The target is a DUF1871 domain-containing protein from Bacillales, and the sequence here may be just one domain of it.

Target sequence: MDTQQMNLALVAVLQEWDPFKIGWDLYEPEIADTVVAIRDLDDPKELAEKIKSIYEFAFDESVQMEKCLEVAQQLLIIKNDASCSI

The starting design, a 92-residue minibinder: MTAKEQYIDWRKRAKTDPDGVKDELLSLVKAGNASENERRNIFYVLVAALAVKMGISYFEALEIVQKFLNIGDDVYGISGEILEKLAEELLN

Structure prediction before any mutation:
Amino acid sequence: MDTQQMNLALVAVLQEWDPFKIGWDLYEPEIADTVVAIRDLDDPKELAEKIKSIYEFAFDESVQMEKCLEVAQQLLIIKNDASCSI
Amino acid sequence: MTAKEQYIDWRKRAKTDPDGVKDELLSLVKAGNASENERRNIFYVLVAALAVKMGISYFEALEIVQKFLNIGDDVYGISGEILEKLAEELLN
Repeated sequence: MDTQQMNLALVAVLQEWDPFKIGWDLYEPEIADTVVAIRDLDDPKELAEKIKSIYEFAFDESVQMEKCLEVAQQLLIIKNDASCSI
Repeated sequence: MTAKEQYIDWRKRAKTDPDGVKDELLSLVKAGNASENERRNIFYVLVAALAVKMGISYFEALEIVQKFLNIGDDVYGISGEILEKLAEELLN
């Protein structure tokens, strides 16, 4: 899986996540920031904290850390699979 | 209107009326009263508007904007001057 295919898979997970229930197509900047962040983050807790910050700053509304951790783990599975498939 | 509701409204309008939302946001930036959080959200909306106008993905639009403005991934604290340049030169 090349980098572009990995990014498309990450985007699909994040679009489906929709933590504020406002629609899959209203998170493009936050998804982009999360995809950038995962490049340098391999720890589920650190990635979850970054996701929480990105979404809470953008929408000025709390996201539960447990939700952020669940999605972060899904994203890291995709990232790790892309690395192993090389 | 809450900050969340305003951001959602701007995001929807970037998809349906990118030129109109650009003009409104440029006016807000020029007024000089936008907070750091508002300037970051304005940046996101302007990039989304560019993507719509060019018929490309948000990722592709973001890359164009970053190269043109010579900025990195972190837009927390982005200046009003950079936002004006984005609106006037890329979204014009």

The site on the target combines acidic residues, including E28, E30, D33, D60 and E61, with nonpolar ones such as I22, L26, P29, F57 and F59. All structures here are computed, and all binding outcomes are predictions from them, not measurements. Each trial mutates the baseline, the best binder so far, and only improvements carry forward.

## Trial 1: I8M

Problem: In the binder's first helix, I8 rests against target I22 and F59. Does I8M weaken or strengthen predicted binding?

Solution: It weakens it greatly. No reliable binding arrangement emerges, so contacts cannot explain the loss. Perhaps flexible methionine fits less well than branched isoleucine.

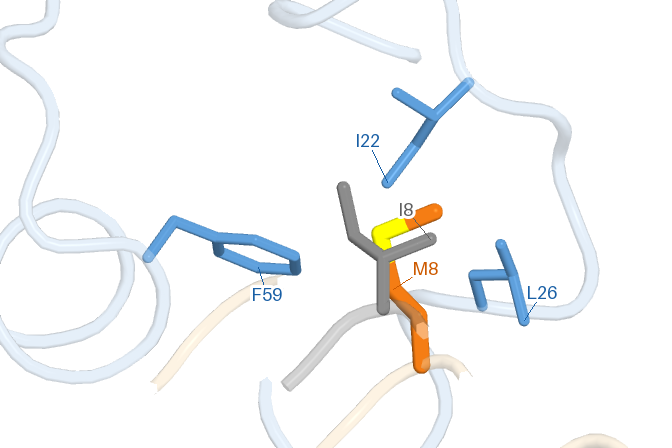
I8M near target I22, L26 and F59, with the old side chain gray, the new one orange and target residues blue. Dashes in these pictures mark polar contacts in a single prediction; the text goes by what most predictions agree on, which may be fewer bonds.

## Trial 2: R11K

Problem: Binder R11, also in helix 1, hydrogen-bonds to the target's L26 backbone, touches L26 and P29, and forms salt bridges with E28 and E30. Does R11K lose affinity?

Solution: No, predicted affinity rises sharply, and R11K joins the baseline. Lysine keeps the L26 and E30 interactions, trading E28 and P29 for target F59. Its slimmer charged tip may fit better.

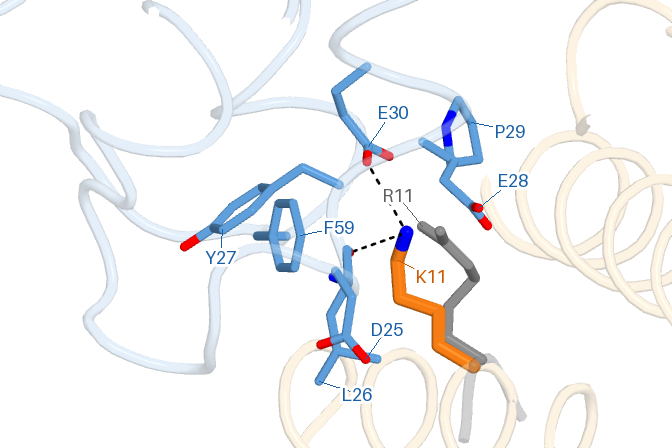
R11K near target L26, E28, P29, E30 and F59.

## Trial 3: K4F

Problem: Early in helix 1, binder K4 touches target F20 and F59 and pairs with E61. Does K4F improve binding?

Solution: No, predicted binding stays about the same, so lysine remains. Phenylalanine touches the same residues, and its packing may offset the lost salt bridge.

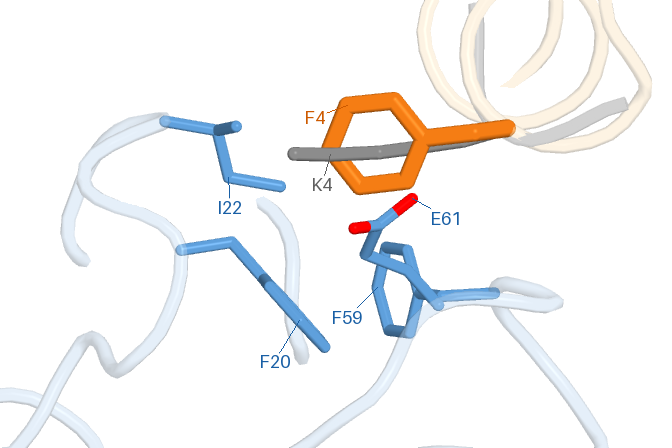
K4F beside target F20, F59 and E61.

## Trial 4: K15G

Problem: Binder K15, in helix 1, lies against target D25 and L26, hydrogen-bonds to D25's backbone and pairs with E28. Does K15G weaken or strengthen binding?

Solution: Modelled binding weakens greatly. Glycine makes no lasting target contact and may also loosen the helix.

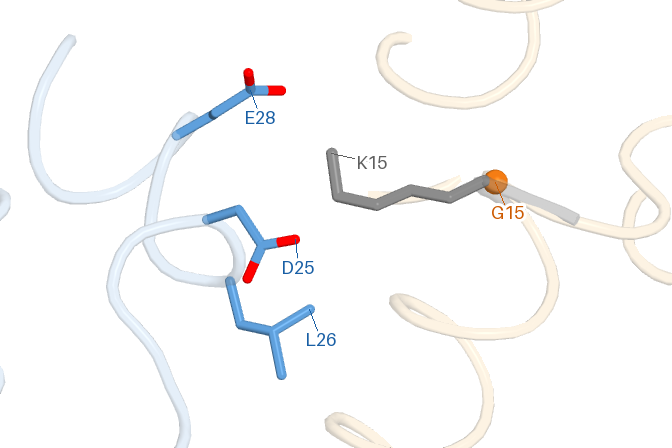
K15G beside target D25, L26 and E28.

## Trial 5: K11F

Problem: Binder K11 touches target L26 and F59, bonding to L26's backbone and E30's carboxylate. Does K11F lose affinity?

Solution: Yes, the predicted loss is large. The ring meets target L26, E28 and P29, while binder K15 loses packing against target D25 and L26. Nonpolar contact probably cannot replace lysine's hydrogen bond and salt bridge.

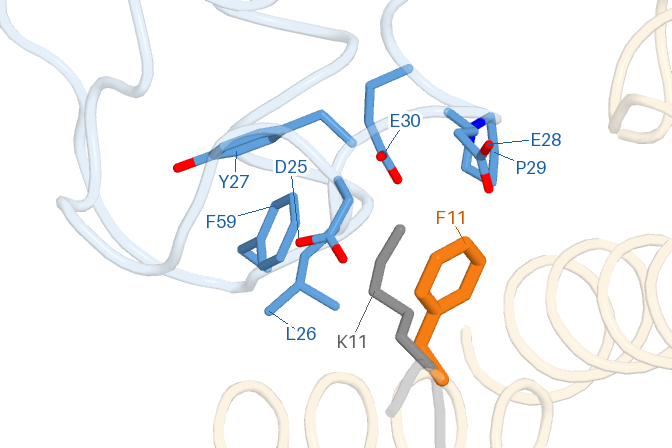
K11F among target L26, E28, P29 and E30.

## Trial 6: R40N

Problem: In helix 3, binder R40 leans on target F57 and hydrogen-bonds to its backbone. Does R40N bind better?

Solution: No, computed binding holds steady, and arginine stays. Asparagine still touches F57, and binder N37 picks up a bond to that backbone, possibly compensating.

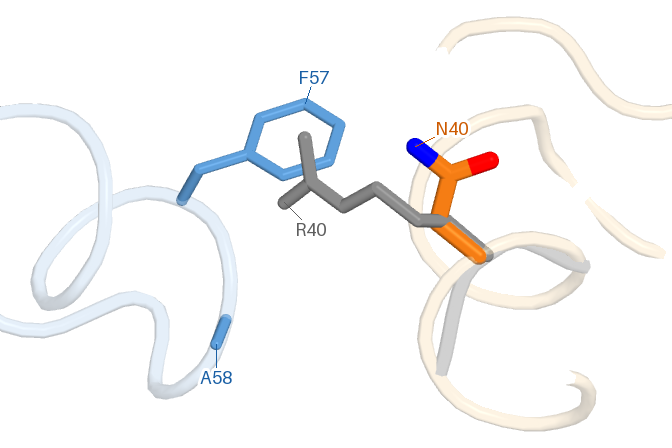
R40N next to target F57 and A58.

## Trial 7: N41F

Problem: Next along the binder, N41 hydrogen-bonds to the backbone of target A58. Does N41F weaken or strengthen predicted binding?

Solution: It weakens it. The ring contacts target F57 and A58 without that bond, and binder K4 and Y7 lose some packing, suggesting that the bulk disturbs helix 1's fit.

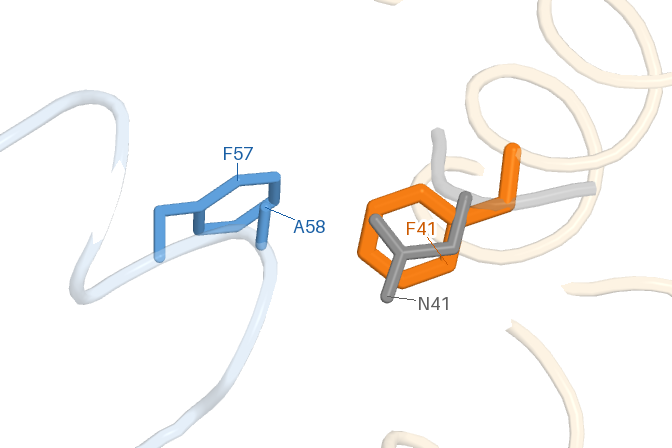
N41F alongside target F57 and A58.

## Trial 8: N37L

Problem: Binder N37, in helix 3, only grazes target F57. Does N37L lose affinity?

Solution: Yes, predicted affinity falls. Leucine settles against target D60, whose charge is probably a poor match for a hydrocarbon.

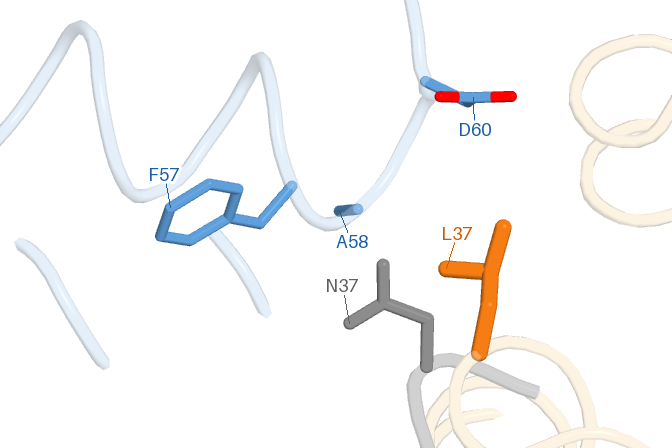
N37L near target F57, A58 and D60.

## Trial 9: Y7W

Problem: In helix 1, binder Y7 nestles against target E30, A58 and F59, hydrogen-bonding to E30. Does Y7W improve binding?

Solution: No, it is predicted to bind far worse. Tryptophan merely brushes A58, and binder K11 and K15 lose packing with target L26. Tyrosine's size and hydroxyl may both matter.

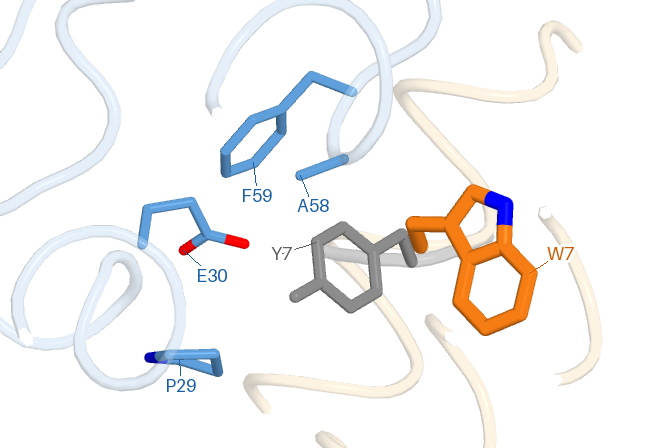
Y7W beside target E30, A58 and F59.

## Trial 10: Y58P

Problem: In helix 4, binder Y58 covers target E28, P29 and A32. Does Y58P weaken or strengthen binding?

Solution: Predicted binding weakens sharply, despite new polar contacts from helix 3. Proline reaches only E28. Losing the aromatic surface and distorting the helix are both plausible causes.

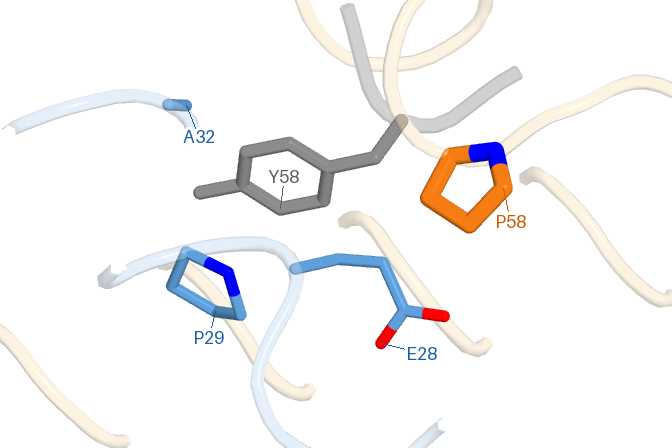
Y58P near target E28, P29 and A32.

## Trial 11: K4W

Problem: Binder K4 still touches target F20 and F59 and pairs with E61. Does K4W lose affinity?

Solution: Yes, computed affinity drops steeply. Tryptophan keeps those neighbours and adds target I22, but forms no salt bridge. Phenylalanine was tolerated without that bridge, so bulk is the likelier trouble.

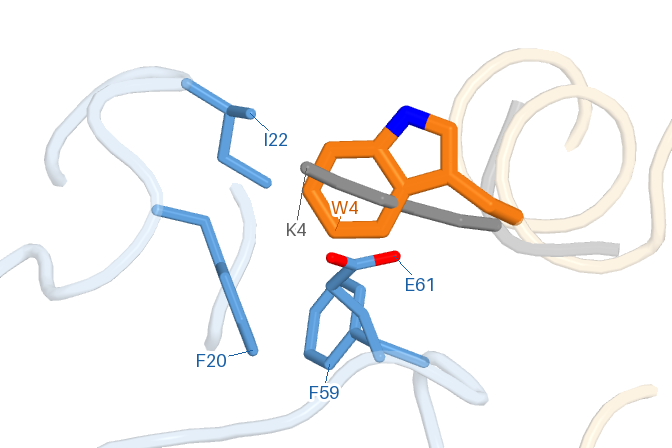
K4W among target F20, I22, F59 and E61.

## Trial 12: Y58F

Problem: Return to binder Y58, lying over target E28, P29 and A32. Does removing its hydroxyl with Y58F improve binding?

Solution: Yes, predicted binding rises greatly, and Y58F enters the baseline. The ring keeps E28 and P29 but leaves A32. Elsewhere, binder N37 bonds to target F57's backbone, and binder R40 pairs with target E30. Those gains also accompanied proline, so the advantage may lie in keeping an aromatic ring without a hydroxyl to bury.

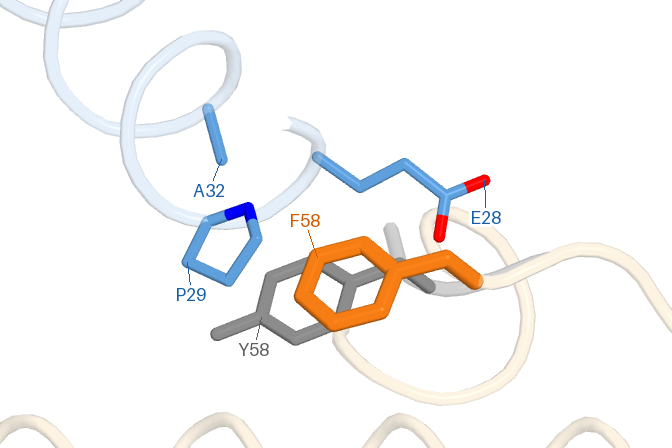
Y58F beside target E28, P29 and A32.

## Trial 13: Y44F

Problem: In helix 3, binder Y44 contacts target P29 and D33 and hydrogen-bonds to D33. Does Y44F weaken or strengthen predicted binding?

Solution: It weakens it greatly. The ring now touches target P29 and A32, the binder shifts, and its K4 leaves target E61 for E30. The hydroxyl's bond probably holds the partners in register.

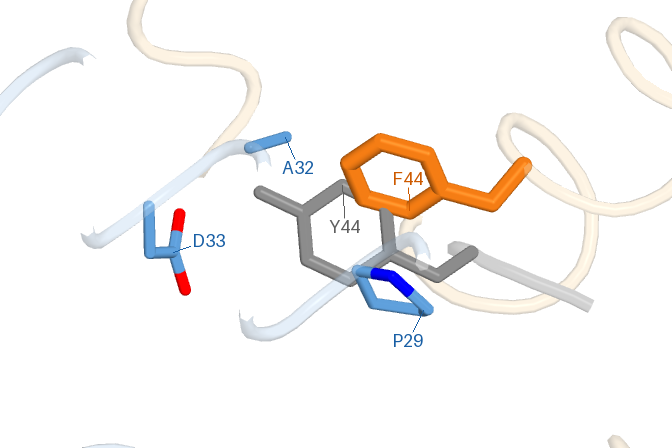
Y44F near target P29, A32 and D33.

## Trial 14: N37R

Problem: Binder N37 now rests on target F57 and hydrogen-bonds to its backbone. Does N37R lose affinity?

Solution: No, it gains predicted affinity, and the baseline adopts N37R. Arginine keeps both interactions and reaches target D60, forming a salt bridge that likely explains the gain.

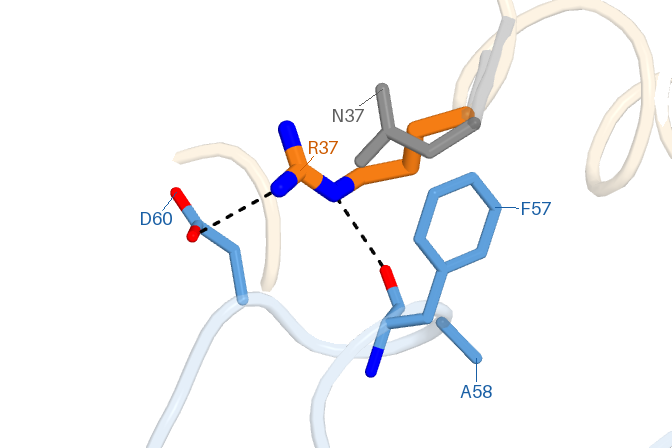
N37R alongside target F57, A58 and D60.

## Trial 15: R37E

Problem: Binder R37 holds target F57 and D60. Does reversing its charge with R37E improve binding?

Solution: No, modelled binding is far worse. Glutamate scarcely reaches F57, and binder A3 and K4 lose packing too. Repulsion from target D60 is a likely cause.

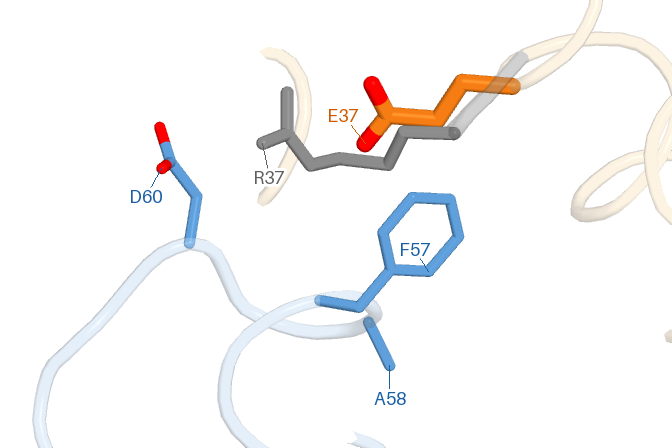
R37E next to target F57, A58 and D60.

## Trial 16: Y76N

Problem: From a binder loop, Y76 touches target F57 and hydrogen-bonds to D33. Does Y76N weaken or strengthen binding?

Solution: Neither; predicted binding is about level, and tyrosine stays. Asparagine only skims F57, suggesting that these loop contacts contribute little.

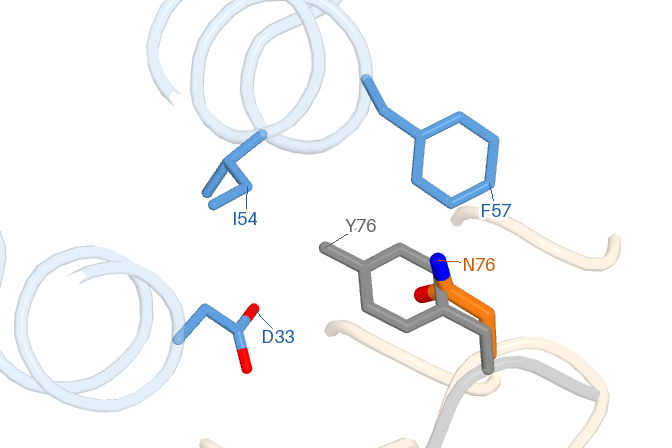
Y76N near target D33, I54 and F57.

## What the target wants

The best design carries R11K+N37R+Y58F and is predicted to bind far better than the start, with a confidently modelled interface.

Final sequence: MTAKEQYIDWKKRAKTDPDGVKDELLSLVKAGNASERERRNIFYVLVAALAVKMGISFFEALEIVQKFLNIGDDVYGISGEILEKLAEELLN

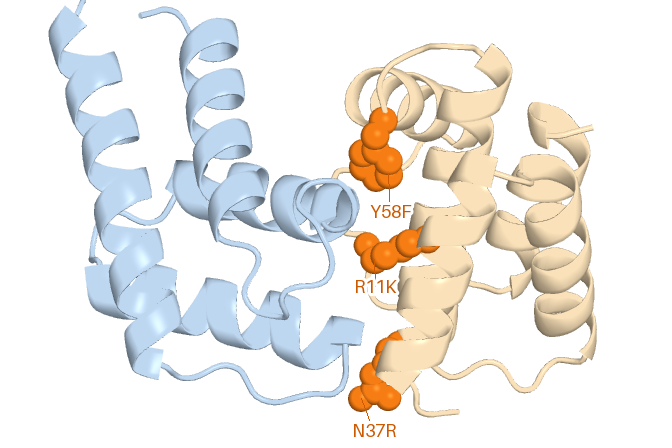
The final complex, with the target pale blue, the binder pale orange and side chains that differ from the start as orange spheres.

The predictions favor well-fitted positive charges facing the target's acids: lysine at binder position 11 for target E30, and arginine at 37 for target D60. They also favor hydrogen bonds from binder Y7 to target E30, binder Y44 to target D33, and binder N41 to the target's A58 backbone.

For nonpolar packing, they prefer binder I8 against target I22 and binder F58 over target E28 and P29. Binder K15 is preferred to glycine, although it makes no steady contact in the final complex. Binder position 4 tolerates phenylalanine, and positions 40 and 76 each tolerate asparagine.

On the binder, the predictions argue against tryptophan at 4 or 7, methionine at 8, phenylalanine at 11, 41 or 44, leucine or glutamate at 37, and helix-disrupting residues at 15 or 58.